# Editing a minibinder against thiamine-phosphate synthase

The starting design was a 66-residue minibinder modelled against Moraxella thiamine-phosphate synthase. All structures and binding outcomes here were computed, not measured.

Target: MFDKSILSVYFVAGTQDCTHRSEPTPEQRLLAVLENALQAGITCYQFREKGDNALTCLDKIKKLALDCQALCCQYGVPFVINNDVHLCLDIGADGVHVGQTDMDIHDVARLCRGRAFVGLSHSSLDEIGVSVGHDLADYLAIGAVFDTRSKADAGRAVGVDMVGQVRAMIGNRPLVAIGGIDTTNASLVRANGADGVACVSVIARADDMGAVVGALKGT

Starting binder: SEQRSSDMWRLKRFAFYAGLDLTEEEAEALLDFLYEQGIDLDFLDEPNPSRGDSDDPFDAEAADDV

Predicted complex (target, then binder):
Amino acid sequence: MFDKSILSVYFVAGTQDCTHRSEPTPEQRLLAVLENALQAGITCYQFREKGDNALTCLDKIKKLALDCQALCCQYGVPFVINNDVHLCLDIGADGVHVGQTDMDIHDVARLCRGRAFVGLSHSSLDEIGVSVGHDLADYLAIGAVFDTRSKADAGRAVGVDMVGQVRAMIGNRPLVAIGGIDTTNASLVRANGADGVACVSVIARADDMGAVVGALKGT
Amino acid sequence: SEQRSSDMWRLKRFAFYAGLDLTEEEAEALLDFLYEQGIDLDFLDEPNPSRGDSDDPFDAEAADDV
Repeated sequence: MFDKSILSVYFVAGTQDCTHRSEPTPEQRLLAVLENALQAGITCYQFREKGDNALTCLDKIKKLALDCQALCCQYGVPFVINNDVHLCLDIGADGVHVGQTDMDIHDVARLCRGRAFVGLSHSSLDEIGVSVGHDLADYLAIGAVFDTRSKADAGRAVGVDMVGQVRAMIGNRPLVAIGGIDTTNASLVRANGADGVACVSVIARADDMGAVVGALKGT
Repeated sequence: SEQRSSDMWRLKRFAFYAGLDLTEEEAEALLDFLYEQGIDLDFLDEPNPSRGDSDDPFDAEAADDV
């Protein structure tokens, strides 16, 4: 059975999120950040090597994923692959997380059954409504809950009230929230029904990662 | 060799996403053929999950760092 407590402080990162670090290689930077985050008490880590400044060589990405996985294993923390179902199955990761435009959730669930848990992203109640009709994902993600309105405000941030609406729709199913969540608002997100919060830069760039992860857990 | 092992992994990954169920023997033969023909193996890296735009909330969260 999927243990929703792993969602509590869900760290997401790749080398693109660690450019503030001074280690010689992007790989060393991510591994240093990840080790610090694990020591700080994160409860789940998603390997997300995507976008500008990310590694592009699949062999290097696989090697780095294996190194991150080994580190997570040392701390007993579940290791999740973003998107790449083949990589997840090839290296025996604990889970895979996909979005609405990645591999179809029916195929992901079929391929991962008995091998890896599955997470699915949502950005609307309509998308949640589709997921209510199936049990293919082990956990659901909703976001962006808060957003800096710096540019793409065509779609609004879903708002913290939507977290409560999602919870009402999905019953006791595991739910993680993402998007604009930091130490000042994580407790409100949990109070509205999220089992955990997912963060990138607020953890990866923290000066005192132990304090940040502690505050994100809430009480 | 490490290079051959890497290329075999890339080939099997490509086949996985293409829906091709290659036996080990078929994969070995195909890789040998690609080498013999001097074919550039960069096409084996598609699809590349590290690229692309998305309205996924996980993509939006990462973009705030840049």

The binder's first helix lay across target Leu58, Asp84 and His86. A loop met the backbone of target Gly51, and the fourth helix set binder Phe58 into a largely hydrophobic pocket among the target's strands. Each variant was built on the running best, initially this design.

## 1. p.Phe58Asn

Binder Phe58 nestled against target Val12, Gln46, His97, Ala141, Ile178 and Ala198. With asparagine there, the predicted outcome for binding was a steep decline. The variant could not be placed reliably, probably because a small polar amide cannot fill the pocket.

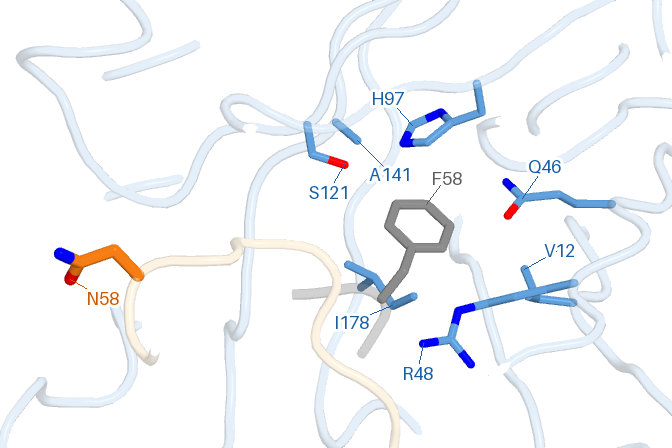
p.Phe58Asn overlaid on the earlier pose (old side chain gray, new orange), with target residues including Val12, His97 and Ile178 in blue. Dashes in these pictures mark polar contacts in a single prediction; the text follows the consensus of the predictions, so the two can differ.

## 2. p.Trp9Tyr and p.Asp65Leu

In helix 1, Trp9 touched target Leu58, Lys62 and His86 and hydrogen-bonded to Asp90. In the binder's tail, Asp65 touched target Ser201. Predicted binding improved, and both edits were carried forward. Tyr9 hydrogen-bonded to target Asp84 and also reached Leu87, while binder Leu65 made no lasting contact. The phenol may suit this partly polar patch, but neither edit was tested alone.

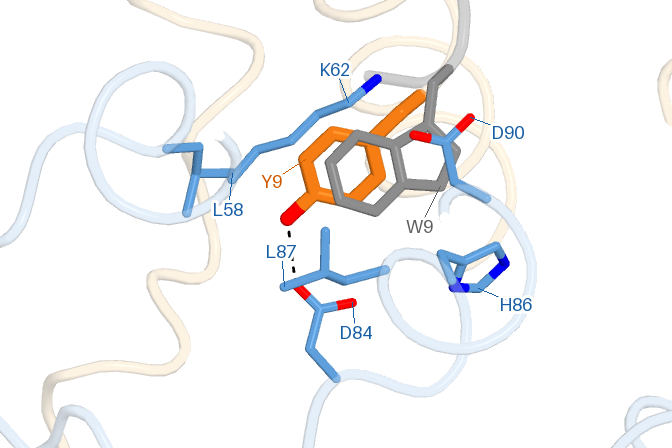
p.Trp9Tyr among target Leu58, Lys62, Asp84 and His86.

## 3. p.Asp56His

Binder loop residue Asp56 hydrogen-bonded to target Ser121. Histidine appeared to impair modelled binding. It kept that bond and added one to the backbone of target Gly99, but binder Pro57 and Phe58 lost some packing. The larger ring may have unsettled its neighbours.

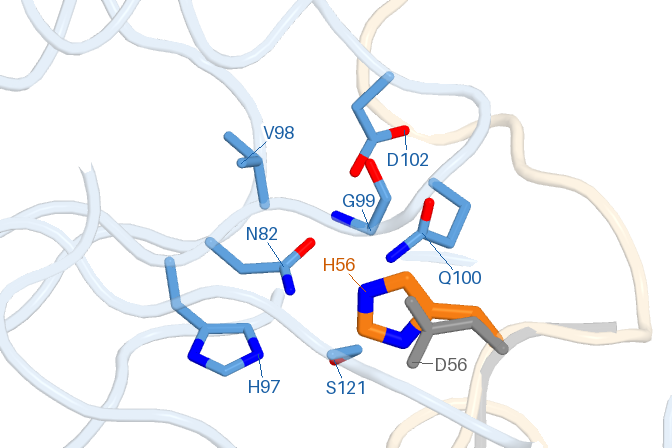
p.Asp56His beside target Gly99 and Ser121.

## 4. p.Ser50Pro

Binder Ser50 hydrogen-bonded its loop to the target backbone at Glu49, Gly51 and Leu55. Against the running best, proline was predicted to be far worse. It only grazed target Thr101, plausibly because proline has neither a hydroxyl nor a backbone NH to sustain those bonds.

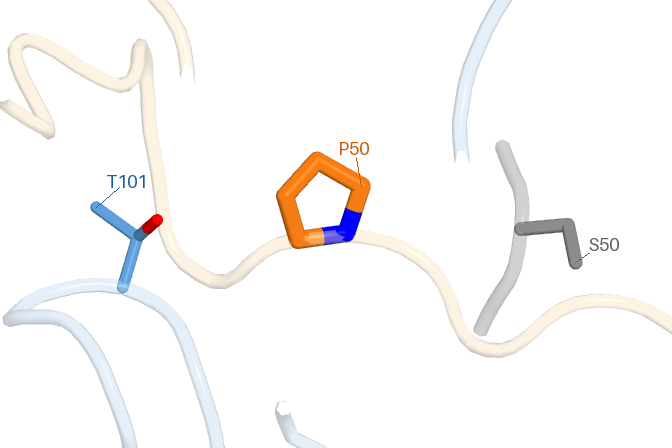
p.Ser50Pro near target Thr101.

## 5. p.Pro49His

In the same binder loop, Pro49 rested on target Leu58. The histidine variant was predicted to associate less readily. His49 hydrogen-bonded to target Asn83, but binder Asp45, Asn48 and Ser50 lost bonds to the target backbone. Proline's rigidity may have held them in place.

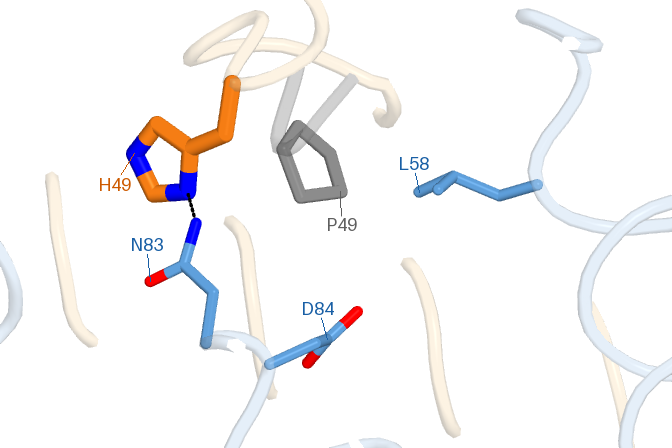
p.Pro49His with target Leu58, Asn83 and Asp84.

## 6. p.Tyr9Trp and p.Phe16Tyr

Binder Tyr9 bonded to target Asp84, while Phe16, further along helix 1, touched target His86, Met103 and Asp107. Following these edits, the binder was expected to bind far less tightly. No dependable pose emerged, so contacts could not explain the result or divide the blame.

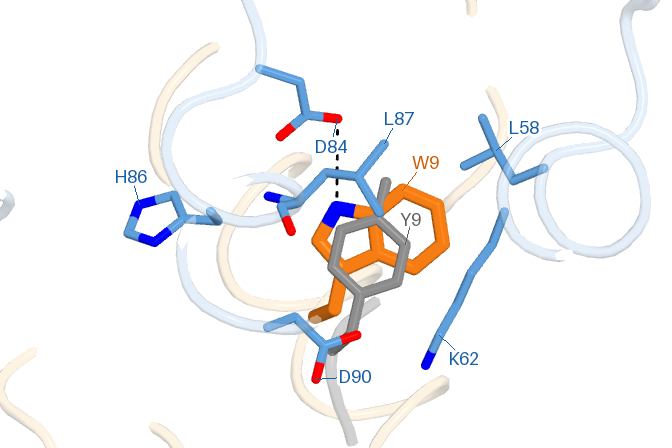
p.Tyr9Trp with target Asp84, His86 and Asp90.

## 7. p.Arg13Tyr and p.Pro49Thr

Arg13 in helix 1 formed a salt bridge with target Asp84, and binder Pro49 touched target Leu58. The computed outcome was a decline in binding. Tyr13 hydrogen-bonded to target Asp84, while binder Thr49 made only glancing contact. Lost charge pairing, a looser loop or both could have been responsible.

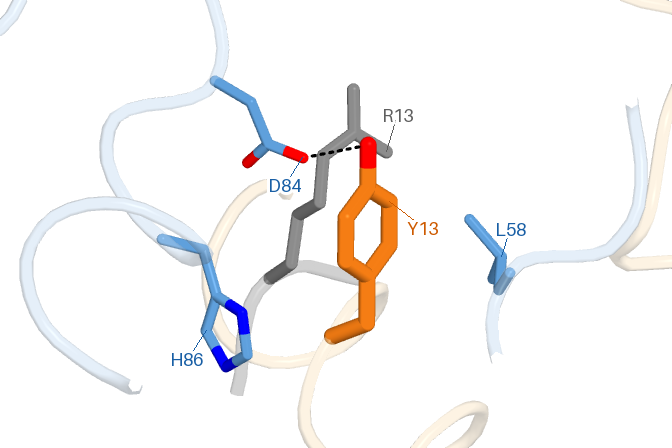
p.Arg13Tyr facing target Leu58, Asp84 and His86.

## 8. p.Arg10Leu and p.Arg13Ala

These helix 1 arginines formed salt bridges with target Asp59 and Asp84, respectively. Predicted binding deteriorated sharply. The replacements still touched target Leu58 and His86, but both bridges were gone, suggesting that this acidic surface favors positive partners.

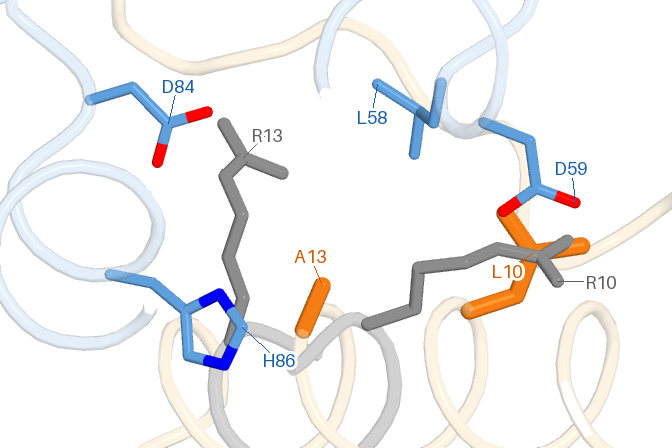
p.Arg10Leu and p.Arg13Ala opposite target Leu58, Asp59, Asp84 and His86.

## 9. p.Ser50Gly

Besides bonding to the target backbone, binder Ser50 leaned on target Thr56. Glycine appeared to impair modelled binding severely. Those contacts vanished, leaving it skimming target Lys50, Thr101 and Asp102. Glycine keeps the NH that proline lacks, so the missing hydroxyl was a plausible shared cause.

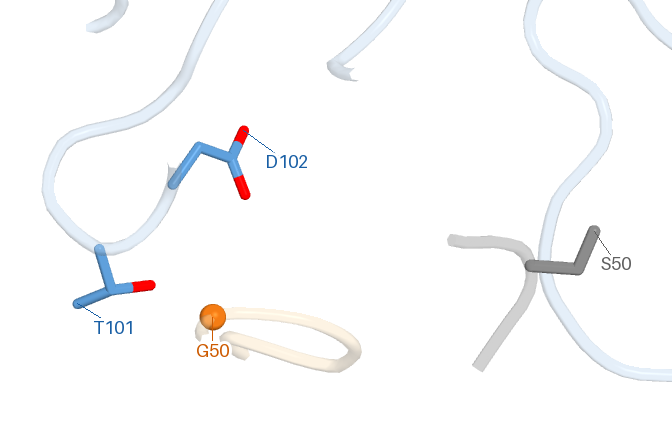
p.Ser50Gly near target Thr101 and Asp102.

## 10. p.Ser5His

Early in helix 1, Ser5 hydrogen-bonded to target Lys62. The prediction for histidine was far worse than for the running best. That bond disappeared, as did the one from binder Ser6 to target Asp59. The ring was perhaps too bulky to reproduce serine's geometry.

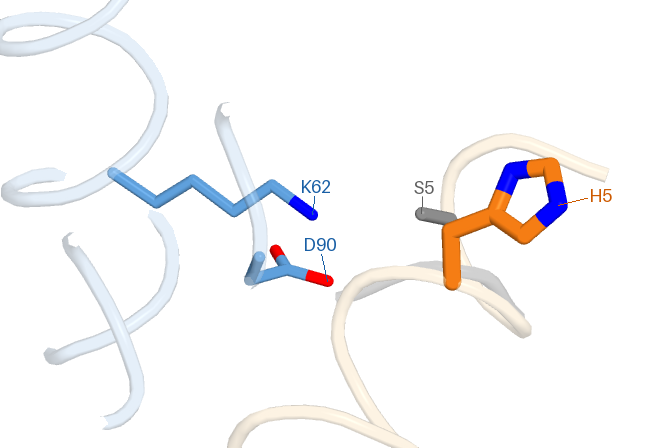
p.Ser5His near target Lys62 and Asp90.

## 11. p.Asn48Glu

Binder loop residue Asn48 hydrogen-bonded to the backbone of target Thr56. The glutamate variant was predicted to associate less readily. Glu48 lost the bond and lay near target Asp102, where like charges probably repelled.

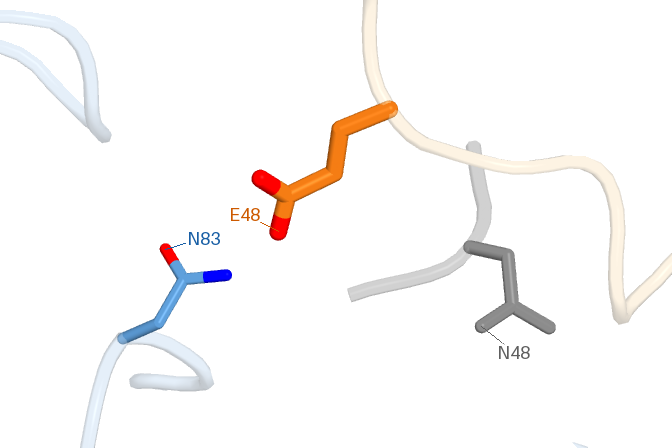
p.Asn48Glu near target Asn83.

## 12. p.Phe58Trp

Binder Phe58 occupied the pocket among the target's strands. With tryptophan, the binder was expected to bind less tightly. Trp58 gained a hydrogen bond to target Gln46 but lost contact with Ala198, and binder Pro57 left target Ile178. The larger ring seemingly matched the pocket's shape less well.

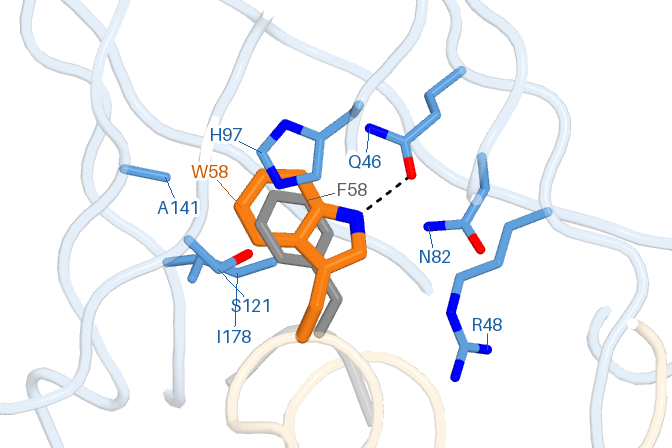
p.Phe58Trp among target Gln46, His97, Ala141 and Ile178.

## 13. p.Phe16Tyr and p.Glu61Asp

Binder Phe16 touched target His86, Met103 and Asp107, while Glu61 in helix 4 bonded to the backbone of target Gly180. The predicted outcome was weaker binding. Tyr16 hydrogen-bonded to target Asp107, and binder Asp61 bonded to the backbone of target Val200 instead of Gly180. Shorter reach may have mattered, though both variants carrying Tyr16 had fared poorly and neither edit was isolated.

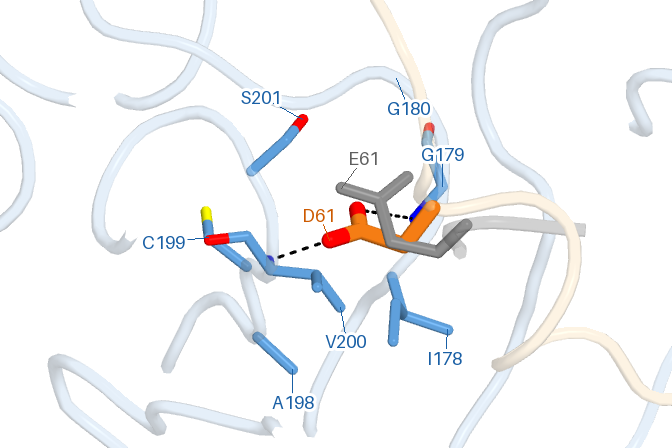
p.Glu61Asp beside target Ile178, Gly180 and Val200.

## 14. p.Ala62Thr

Ala62 in helix 4 scarcely reached target Asp17 and Arg48. With threonine, predicted binding remained about the same, and the edit was not kept. Thr62 hydrogen-bonded to target Arg48 and touched Val200, perhaps only repaying the cost of stripping water from its hydroxyl.

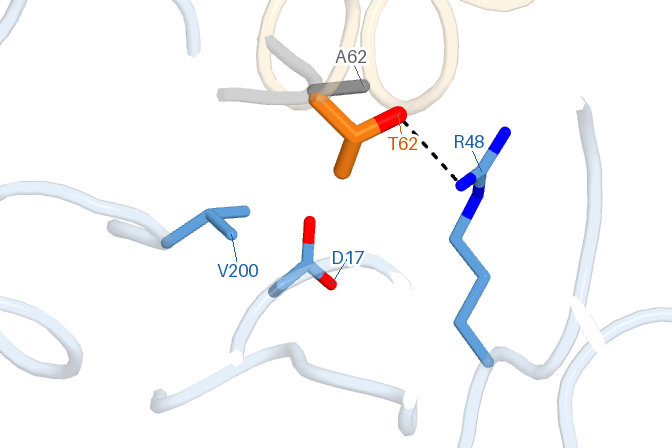
p.Ala62Thr with target Asp17, Arg48 and Val200.

## 15. p.Asp64Tyr

In the binder's tail, Asp64 formed a salt bridge with target Arg205. Tyrosine appeared to enhance modelled binding and was carried forward. It lay against target Thr148, Arg149 and Gly180, and its backbone bonded to target Ser201. Binder Val66 also settled on target Val202. This broader packing probably outweighed the lost bridge.

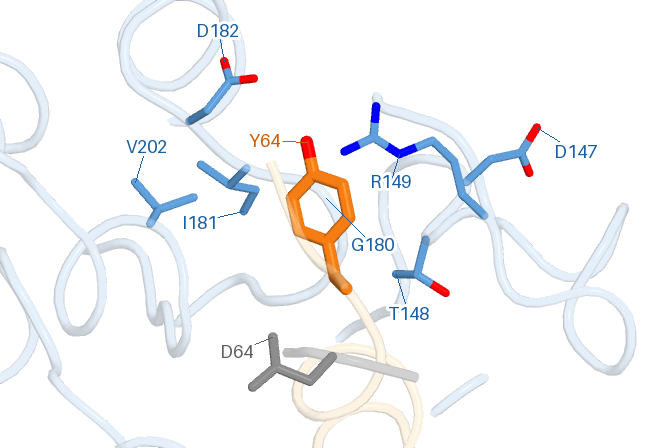
p.Asp64Tyr against target Thr148, Arg149 and Gly180.

## 16. p.Ser5Asn and p.Val66Ala

Binder Ser5 bonded to target Lys62, and the terminal Val66 touched target Val202. Against the new running best, the prediction was far worse. Both replacements merely brushed those partners. Like histidine, asparagine may have fitted position 5 poorly, but the trimmed tail could also have contributed.

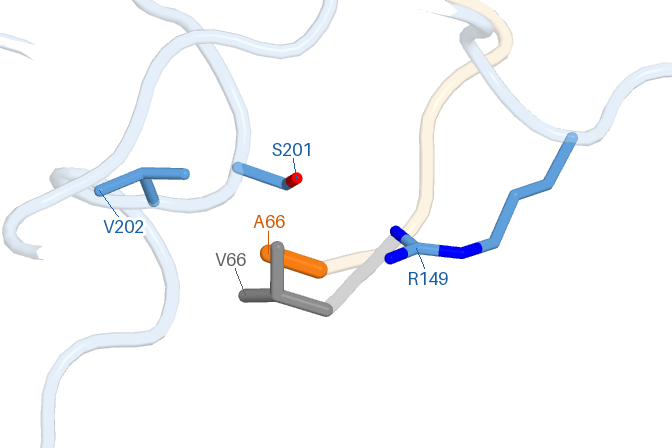
p.Val66Ala near target Ser201 and Val202.

## 17. p.Phe58Ile and p.Tyr64Glu

Binder Phe58 filled the pocket, and Tyr64 covered target Thr148, Arg149 and Gly180. This variant was predicted to associate much less readily. Ile58 retained only target His97 and Ile178, and binder Glu64 only target Arg149. Lost aromatic packing at either or both sites was the likely cause.

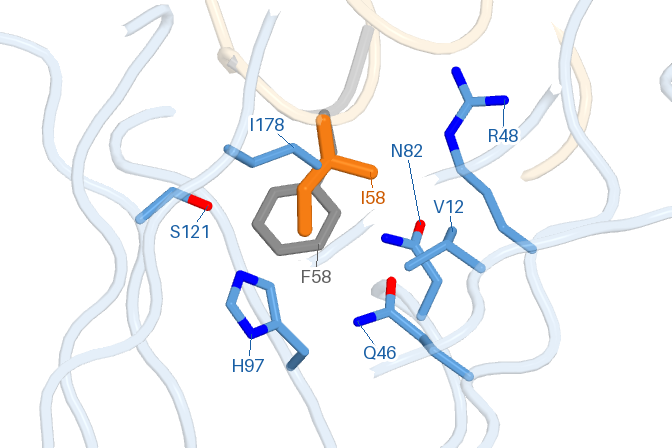
p.Phe58Ile among target Val12, His97 and Ile178.

## 18. p.Gln3His and p.Ser5Tyr

In helix 1, Gln3 and Ser5 hydrogen-bonded to target Asp59 and Lys62, respectively. Following these edits, binding was expected to be far weaker. The pose shifted: His3 hardly reached target Thr56, and binder Tyr5 bonded to target Asp84 while binder Tyr9 lost that bond. The new ring may have competed for the same site.

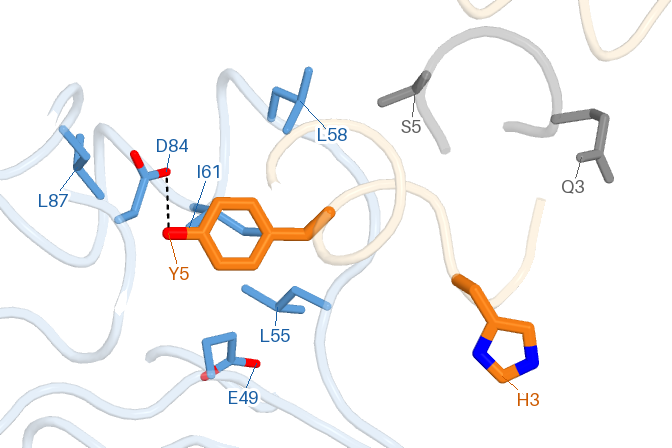
p.Gln3His and p.Ser5Tyr with target Leu58, Ile61 and Asp84.

## What this target wants from a binder

The best design combined p.Trp9Tyr, p.Asp64Tyr and p.Asp65Leu. It was predicted to bind far better than the start, with a confidently modelled interface.

Final binder: SEQRSSDMYRLKRFAFYAGLDLTEEEAEALLDFLYEQGIDLDFLDEPNPSRGDSDDPFDAEAAYLV

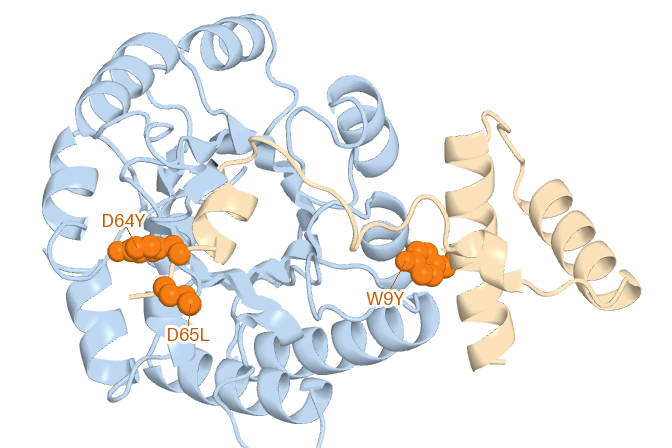
The final complex, with the target pale blue, the binder pale orange and the edited side chains as orange spheres.

Along helix 1, the predictions favored a small serine at 5, tyrosine at 9, and arginines at 10 and 13 facing target Asp59 and Asp84, although positions 9, 10 and 13 were only tested in paired edits. In the binder's loop, they favored Asn48 and Ser50 for bonding to the target backbone, with rigid Pro49 between them. At the pocket they favored a compact aspartate at binder position 56 and phenylalanine at 58, with Glu61 reaching the target backbone nearby. In the tail, they preferred an aromatic tyrosine to aspartate at 64.

The predictions argued against enlarging binder position 5, resizing the ring at 58, removing the hydroxyl at 50 or placing an acid at 48. A new hydrogen bond was no guarantee of a predicted gain, especially when neighbouring residues lost their contacts.